The binder covered a surface of its target, a PerC family transcriptional regulator from Atlantibacter, that ran from a set of strands, across a proline-containing loop, to neighbouring helices. This surface mixed nonpolar side chains with charged ones, mostly acidic. Binding was never measured, and all structures and outcomes described here were computed.

Target sequence: MSIASKVLQYVIENPGCNYREIAKAMPGTNTSTINRCLGRFYDEGKLLRDFQESTLTYYPSNQTLAETLSGEDLRTLAEFEDCAQQLEAKGLYFRAASVWLKAFDIAISYTDRSRYISRRAACLRNAGNNRAPEVRCYLAGRYVGEDQ

Starting binder sequence: SEEEEMDAFLRSQGVSRLLRKVIIPIVLRMIRRGTAAQFNIIVRLLDQLGIENADAIIRFLRRIFDRAMNQ

Predicted complex (target, then binder):
């Protein structure tokens, strides 16, 4: 893994760190190299920075968080999507809605978050239709089962 | 604990798990150091997510910070 990747990963795991903390975690790496990586990531919009106690402190930007959903998080999202779709296919809409909410909690991008919330809303409507479909139709498409 | 309280509130406000793992340590660091200077970073992070309730979130986190400082 490149030096730049290690620096970025450290900031993701340790928001508010300075270059000295990174240097301690990466013995043998020149501090000028670390600072060059930090500066470049800041210039690229991958990090935010702030001046605290006579030094710069660094924070992951939303761009970085969206790009660095780990392979495990991405697999977990894919598993949640598959699980929710399987539950939908079985008509288990309350359970599917719960799984869509778990996917929403992990997702970073506005597109994914919007999609997951829409899928959850559809599940809750279908669950209400299974219980009282006639009442729901008469309330001008209003979902009446969500507030119980 | 303050950490658990913040996690539950932020989750209820639609803040993603990964962003909670960034915000909560920042607040805890502010409490440890006795400084509120890093709230501007939290505002910037919430703005990047398009969180509509950012003001309510900041007010809550400030209450947690203030409560910890009054010990």
């Amino acid at each position: 893994m490149s030096i730049a990747s290690k620096v970025l990963q450290y900031v993701i795991e340790n928001p508010g760190c300075n270059y000295r903390e990174i240097a301690k975690a990466m013995p043998g790496t020149n501090t000028s190299t670390i600072n060059r990586c930090l500066g470049r990531f800041y210039d690229e919009g991958k990090l935010l920075r702030d001046f605290q106690e006579s030094t710069l402190t660094y924070y992951p930007s939303n761009q970085t968080l969206a790009e660095t959903l780990s392979g495990e998080d991405l697999r977990t999202l894919a598993e949640f999507e598959d699980c929710a779709q399987q539950l939908e296919a079985k008509g288990l809409y309350f359970r599917a809605a719960s799984v869509w909410l778990k996917a929403f909690d992990i997702a970073i991008s506005y597109t994914d978050r919007s999609r997951y919330i829409s899928r959850r809303a559809a599940c809750l409507r279908n669950a209400g239709n299974n219980r009282a479909p006639e009442v729901r139709c008469y309330l001008a498409g209003r979902y009446v089962g969500e507030d119980q | 604990s303050e950490e658990e309280e913040m996690d539950a509130f932020l989750r209820s406000q639609g803040v993603s798990r990964l962003l909670r793992k960034v915000i909560i340590p920042i607040v805890l660091r502010m409490i440890r150091r006795g400084t509120a200077a890093q709230f501007n970073i939290i505002v910037r992070l919430l703005d990047q997510l398009g969180i509509e309730n950012a003001d309510a979130i900041i007010r809550f986190l400030r209450r947690i910070f203030d409560r910890a400082m009054n010990q």

Each trial made one change to the current lead, the best design up to that point. Residues belong to the binder unless identified as the target's.

## Trial 1: position 18

When L to F at position 18 was applied, predicted binding went down, and the change was dropped. In the binder's second helix, L18 had rested against target L65, L69 and I108. The variant could not be placed reliably on the target, so it is only an inference that this aliphatic patch had too little room for a rigid ring.

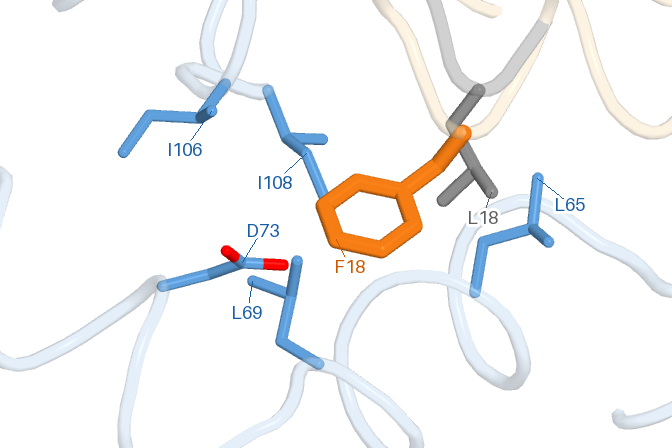
L to F at position 18, with the old side chain gray, the new one orange, and target L65, L69, D73, I106 and I108 blue. The close-ups each come from a single predicted structure, whose polar contacts are dashed; only those that persist from model to model count as bonds in the text.

## Trial 2: position 17

With R to N at position 17, affinity was estimated to be lower than that of the current lead. R17, in the second helix, had lain against target D105, and their backbones shared a hydrogen bond. No dependable binding geometry emerged for the variant. Short, neutral asparagine may have suited this acidic neighbourhood less well.

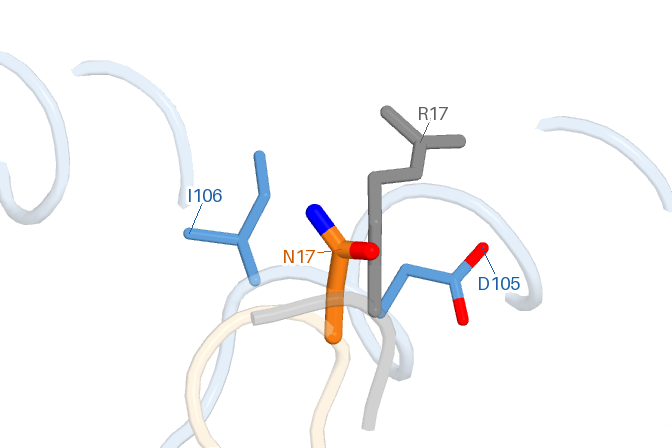
R to N at position 17, beside target D105 and I106.

## Trial 3: position 17

For R to L at position 17, modelled binding was lower, and the variant's placement was again uncertain. Leucine offered nonpolar bulk but no charge to complement target D105. Since either replacement could in principle make the backbone hydrogen bond, arginine's charge or reach probably mattered. R17 was retained.

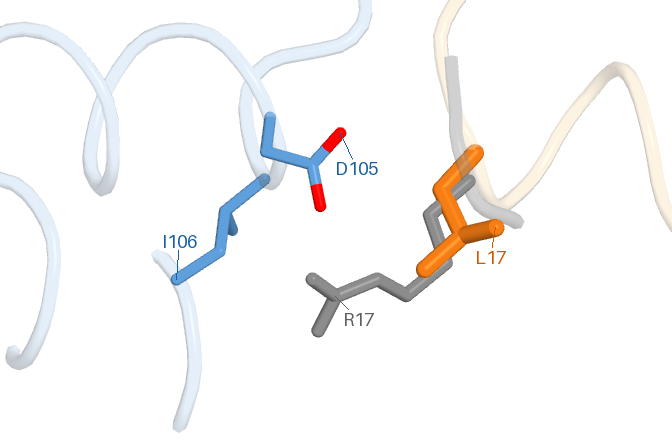
R to L at position 17, beside target D105 and I106.

## Trial 4: position 16

S to P at position 16 was a large predicted improvement, and the variant became the current lead. In the loop before the second helix, serine had only grazed target D105, A107, I108 and R113, whereas proline settled against target I108 and R113. L19 also gained contact with target L65, while R17 lost its packing against target D105. The ring plausibly supplied compact nonpolar surface and stiffened the loop.

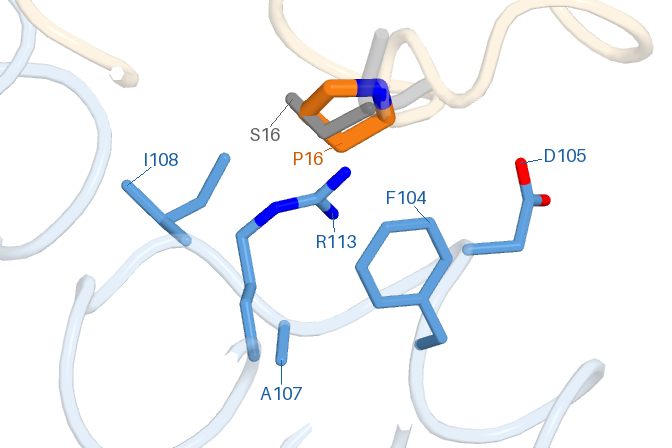
S to P at position 16, with target F104, D105, A107, I108 and R113.

## Trial 5: position 14

Under G to V at position 14, computed affinity moved downward, so glycine stayed. Valine preserved this loop's backbone hydrogen bond to target R113 and added contacts with target L101 and F104. Elsewhere, A37 gained a backbone hydrogen bond to target Q52, but L19 left target L65. A branched residue may have strained a loop shape that glycine adopted easily, outweighing the added packing.

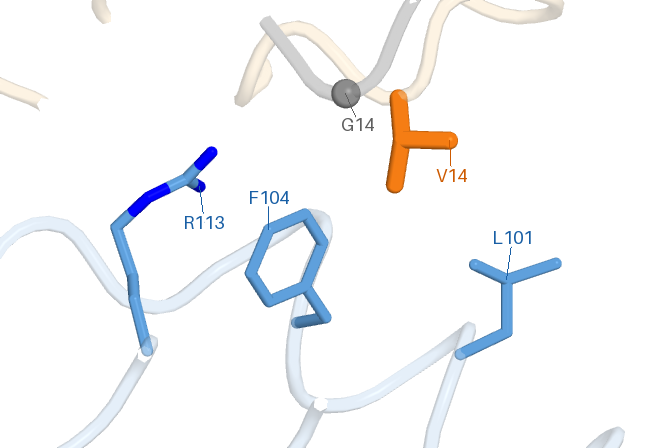
G to V at position 14, with target L101, F104 and R113.

## Trial 6: position 26

When I to H at position 26 was introduced, predicted binding fell, and the change was discarded. From the second helix, isoleucine had contacted both target P15 and Y59, while histidine merely brushed the proline. These two rings appeared to favor a hydrophobic partner over a polar imidazole.

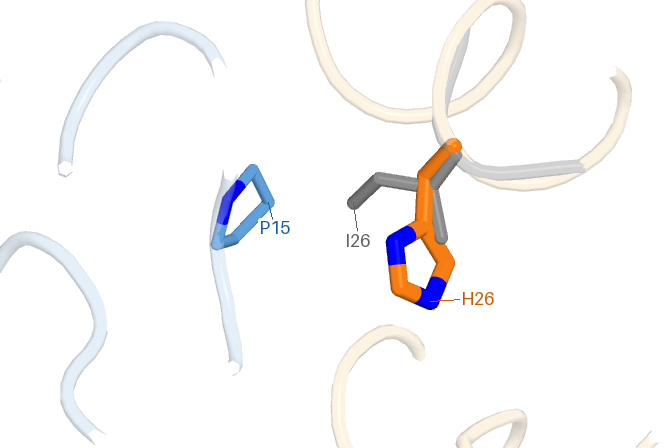
I to H at position 26 near target P15, with the old binder laid onto the new pose.

## Trial 7: position 16

The variant with P to F at position 16 had an estimated affinity far below that of the current lead, so proline was kept. Phenylalanine still contacted target I108 and R113. However, L18 exchanged target I108 for target T68, L19 lost target L65, and Q48 lost its hydrogen bond to the backbone of target N62. This suggested that proline's value lay in its size or backbone restraint more than in hydrophobicity alone.

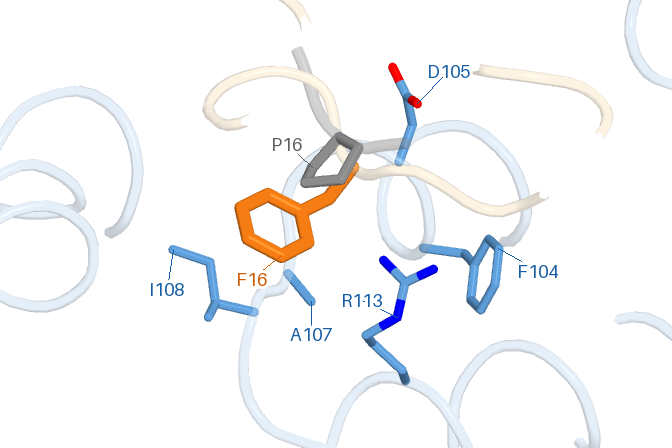
P to F at position 16, with target F104, D105, A107, I108 and R113.

## Trial 8: position 29

For R to Y at position 29, modelled binding was much lower. R29, in the second helix, had lain against target G16 and formed a salt bridge with target E21, whereas tyrosine held no lasting contact. P25 and I26 both lost target P15, and Q38 lost its hydrogen bond to target Y59, although N40 gained one to target D50. The long, cationic arginine probably anchored this stretch of helix.

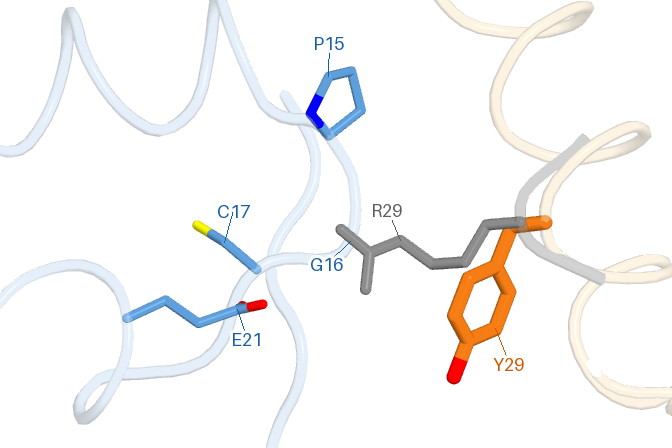
R to Y at position 29, with target P15, G16, C17 and E21.

## Trial 9: position 29

R to P at position 29 was a severe predicted impairment, and arginine remained. The variant had no well-defined position on the target. Proline could not replace the salt bridge to target E21 and, lacking a backbone amide hydrogen, may also have disrupted the helix.

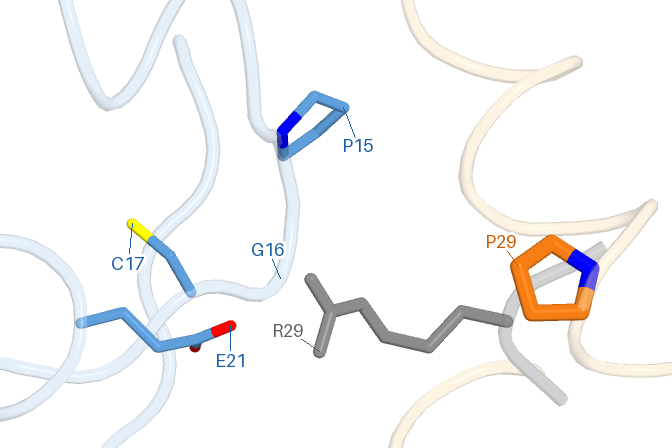
R to P at position 29 near target P15, G16, C17 and E21, with the variant laid onto the earlier design's pose.

## Trial 10: position 37

Under A to E at position 37, computed affinity hardly moved, and the change was not adopted. In the loop before the third helix, alanine had lightly touched target D50 and Q52. Glutamate made a backbone hydrogen bond to target Q52 but brought its negative charge near target E53, and the two effects may have cancelled.

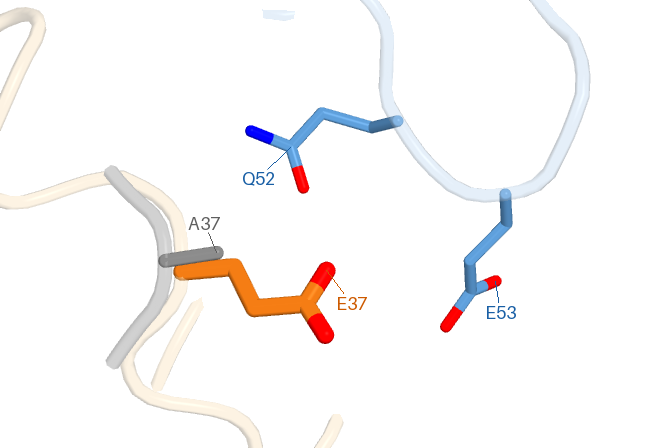
A to E at position 37, with target Q52 and E53.

## Trial 11: position 48

When Q to E at position 48 was applied, predicted binding stayed about flat, leaving the current lead in place. Q48, in the third helix, had contacted target L48 and N62 and hydrogen-bonded to the latter's backbone. Glutamate added a further bond to target N62 but lost target L48, which R44 picked up. The exchange was apparently an even one.

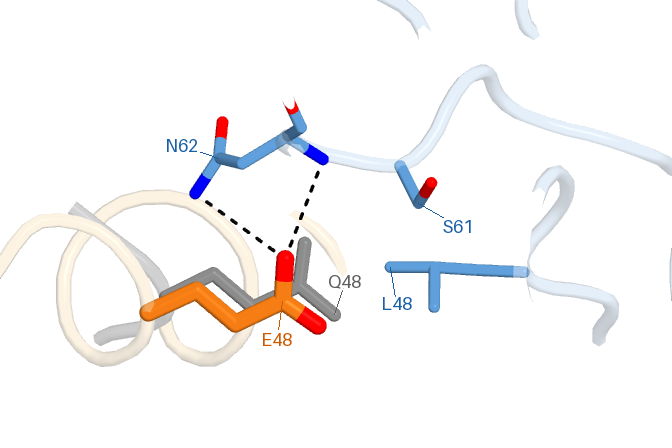
Q to E at position 48, with target L48, S61 and N62.

## Trial 12: position 45

With L to F at position 45, affinity was estimated to be far lower than that of the current lead, and leucine was retained. From the third helix, leucine had touched target L48, and phenylalanine reached target Y59 and P60 as well. Yet L19 separated from target L65, and Q48 lost its bond to the backbone of target N62. The larger ring may have wedged the binder out of position.

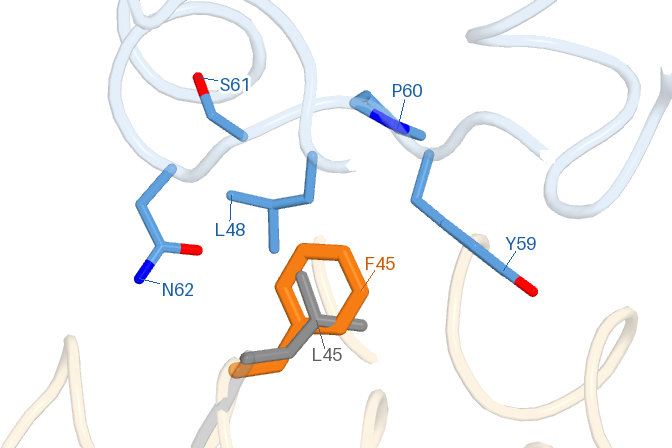
L to F at position 45, with target L48, Y59, P60, S61 and N62.

## Trial 13: position 25

For P to L at position 25, modelled binding was higher, and the change joined P16 in the current lead. Both the old and new side chains rested on target P15. A37 gained a backbone hydrogen bond to target Q52, while L18 lost target I108. These contacts did not clearly explain the gain. Leucine may have steadied the second helix while preserving a nonpolar contact.

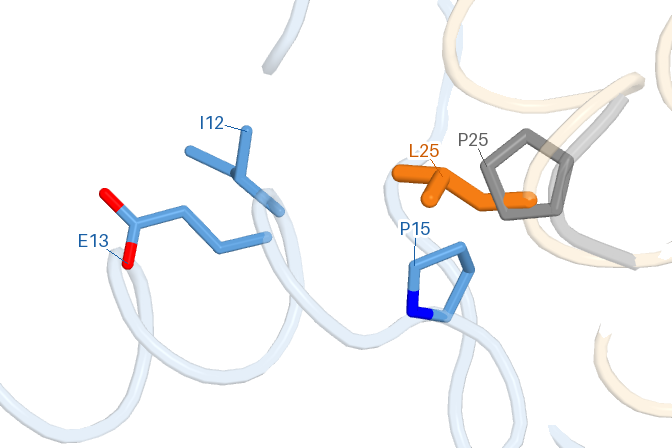
P to L at position 25, with target I12, E13 and P15.

## Trial 14: position 37

A to S at position 37 was predicted to be a wash, so alanine stayed. Serine kept the backbone hydrogen bond to target Q52, which needed no particular side chain, and its hydroxyl added no target contact. V22 lost target L65 and I41 lost target D50, at no evident cost.

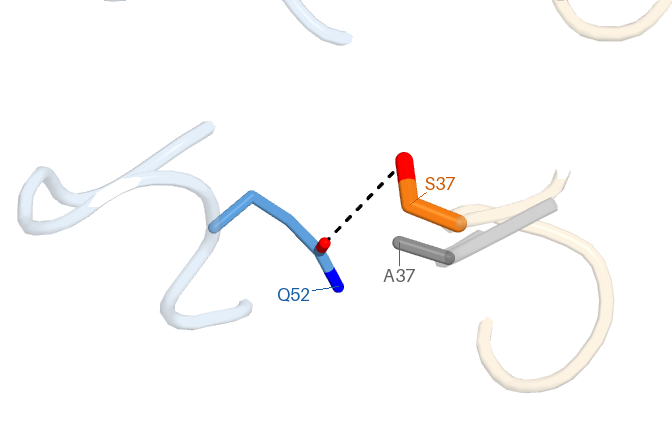
A to S at position 37, beside target Q52.

## Trial 15: position 52

Under E to A at position 52, expected affinity was essentially unmoved, and the change was set aside. Neither residue made a persistent contact with the target from this loop, which probably explained why removing the charge mattered so little.

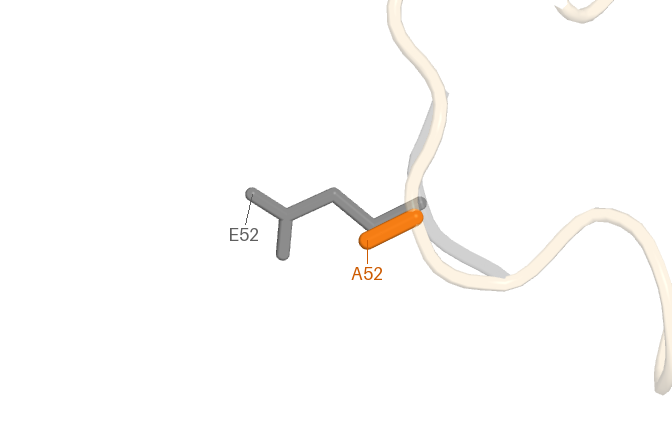
E to A at position 52, with no target residue near enough to draw.

## Trial 16: position 48

When Q to D at position 48 was made, predicted binding remained about level, and glutamine was kept. The shorter aspartate scarcely reached target L48 and N62 and lacked glutamine's hydrogen bond. R44 also lost its bond to the backbone of target R49. These polar contacts seemed to contribute little on balance.

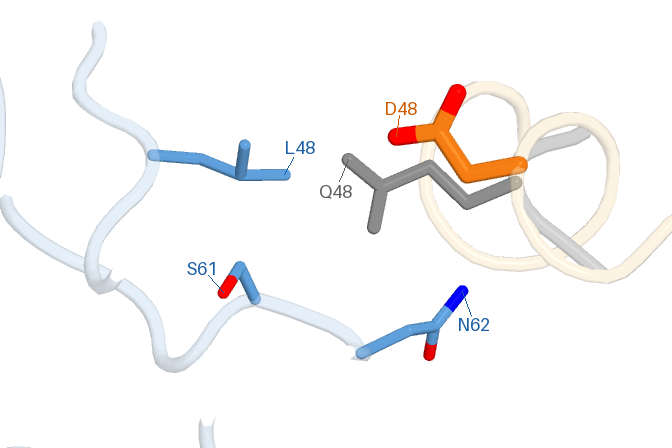
Q to D at position 48, with target L48, S61 and N62.

## Final design and target preferences

The best design was the lead from trial 13, carrying S to P at position 16 and P to L at position 25. It was predicted to bind far better than the starting binder, and its interface was modelled with confidence.

Final binder sequence: SEEEEMDAFLRSQGVPRLLRKVIILIVLRMIRRGTAAQFNIIVRLLDQLGIENADAIIRFLRRIFDRAMNQ

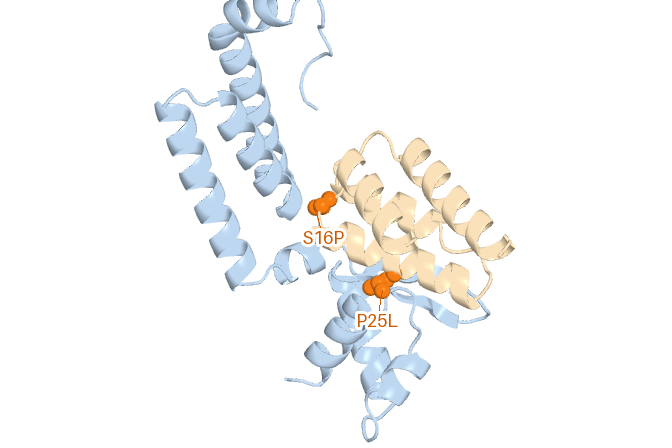
The whole final complex, with the target pale blue, the binder pale orange, and side chains that differ from the start as orange spheres.

The predictions favored moderately sized nonpolar side chains: L18 against target L69, L25 and I26 around target P15, and L45 against target L48. L19, V22 and I41 extended this packing but were never varied. Arginine was preferred at positions 17 and 29, which in the final model formed salt bridges with target D73 and E21, respectively. Untested R11, R20 and R33 added salt bridges to target D105 or E53. Near target R113, the loop fared best with G14 and P16, while positions 37, 48 and 52 tolerated the changes tried.

The predictions argued against aromatic rings at positions 16, 18, 26, 29 and 45, valine at 14, neutral replacements for R17 or R29, and proline at 25 or 29 in the second helix. They favored a snug aliphatic face, supported by arginines paired with the target's acids, over added bulk.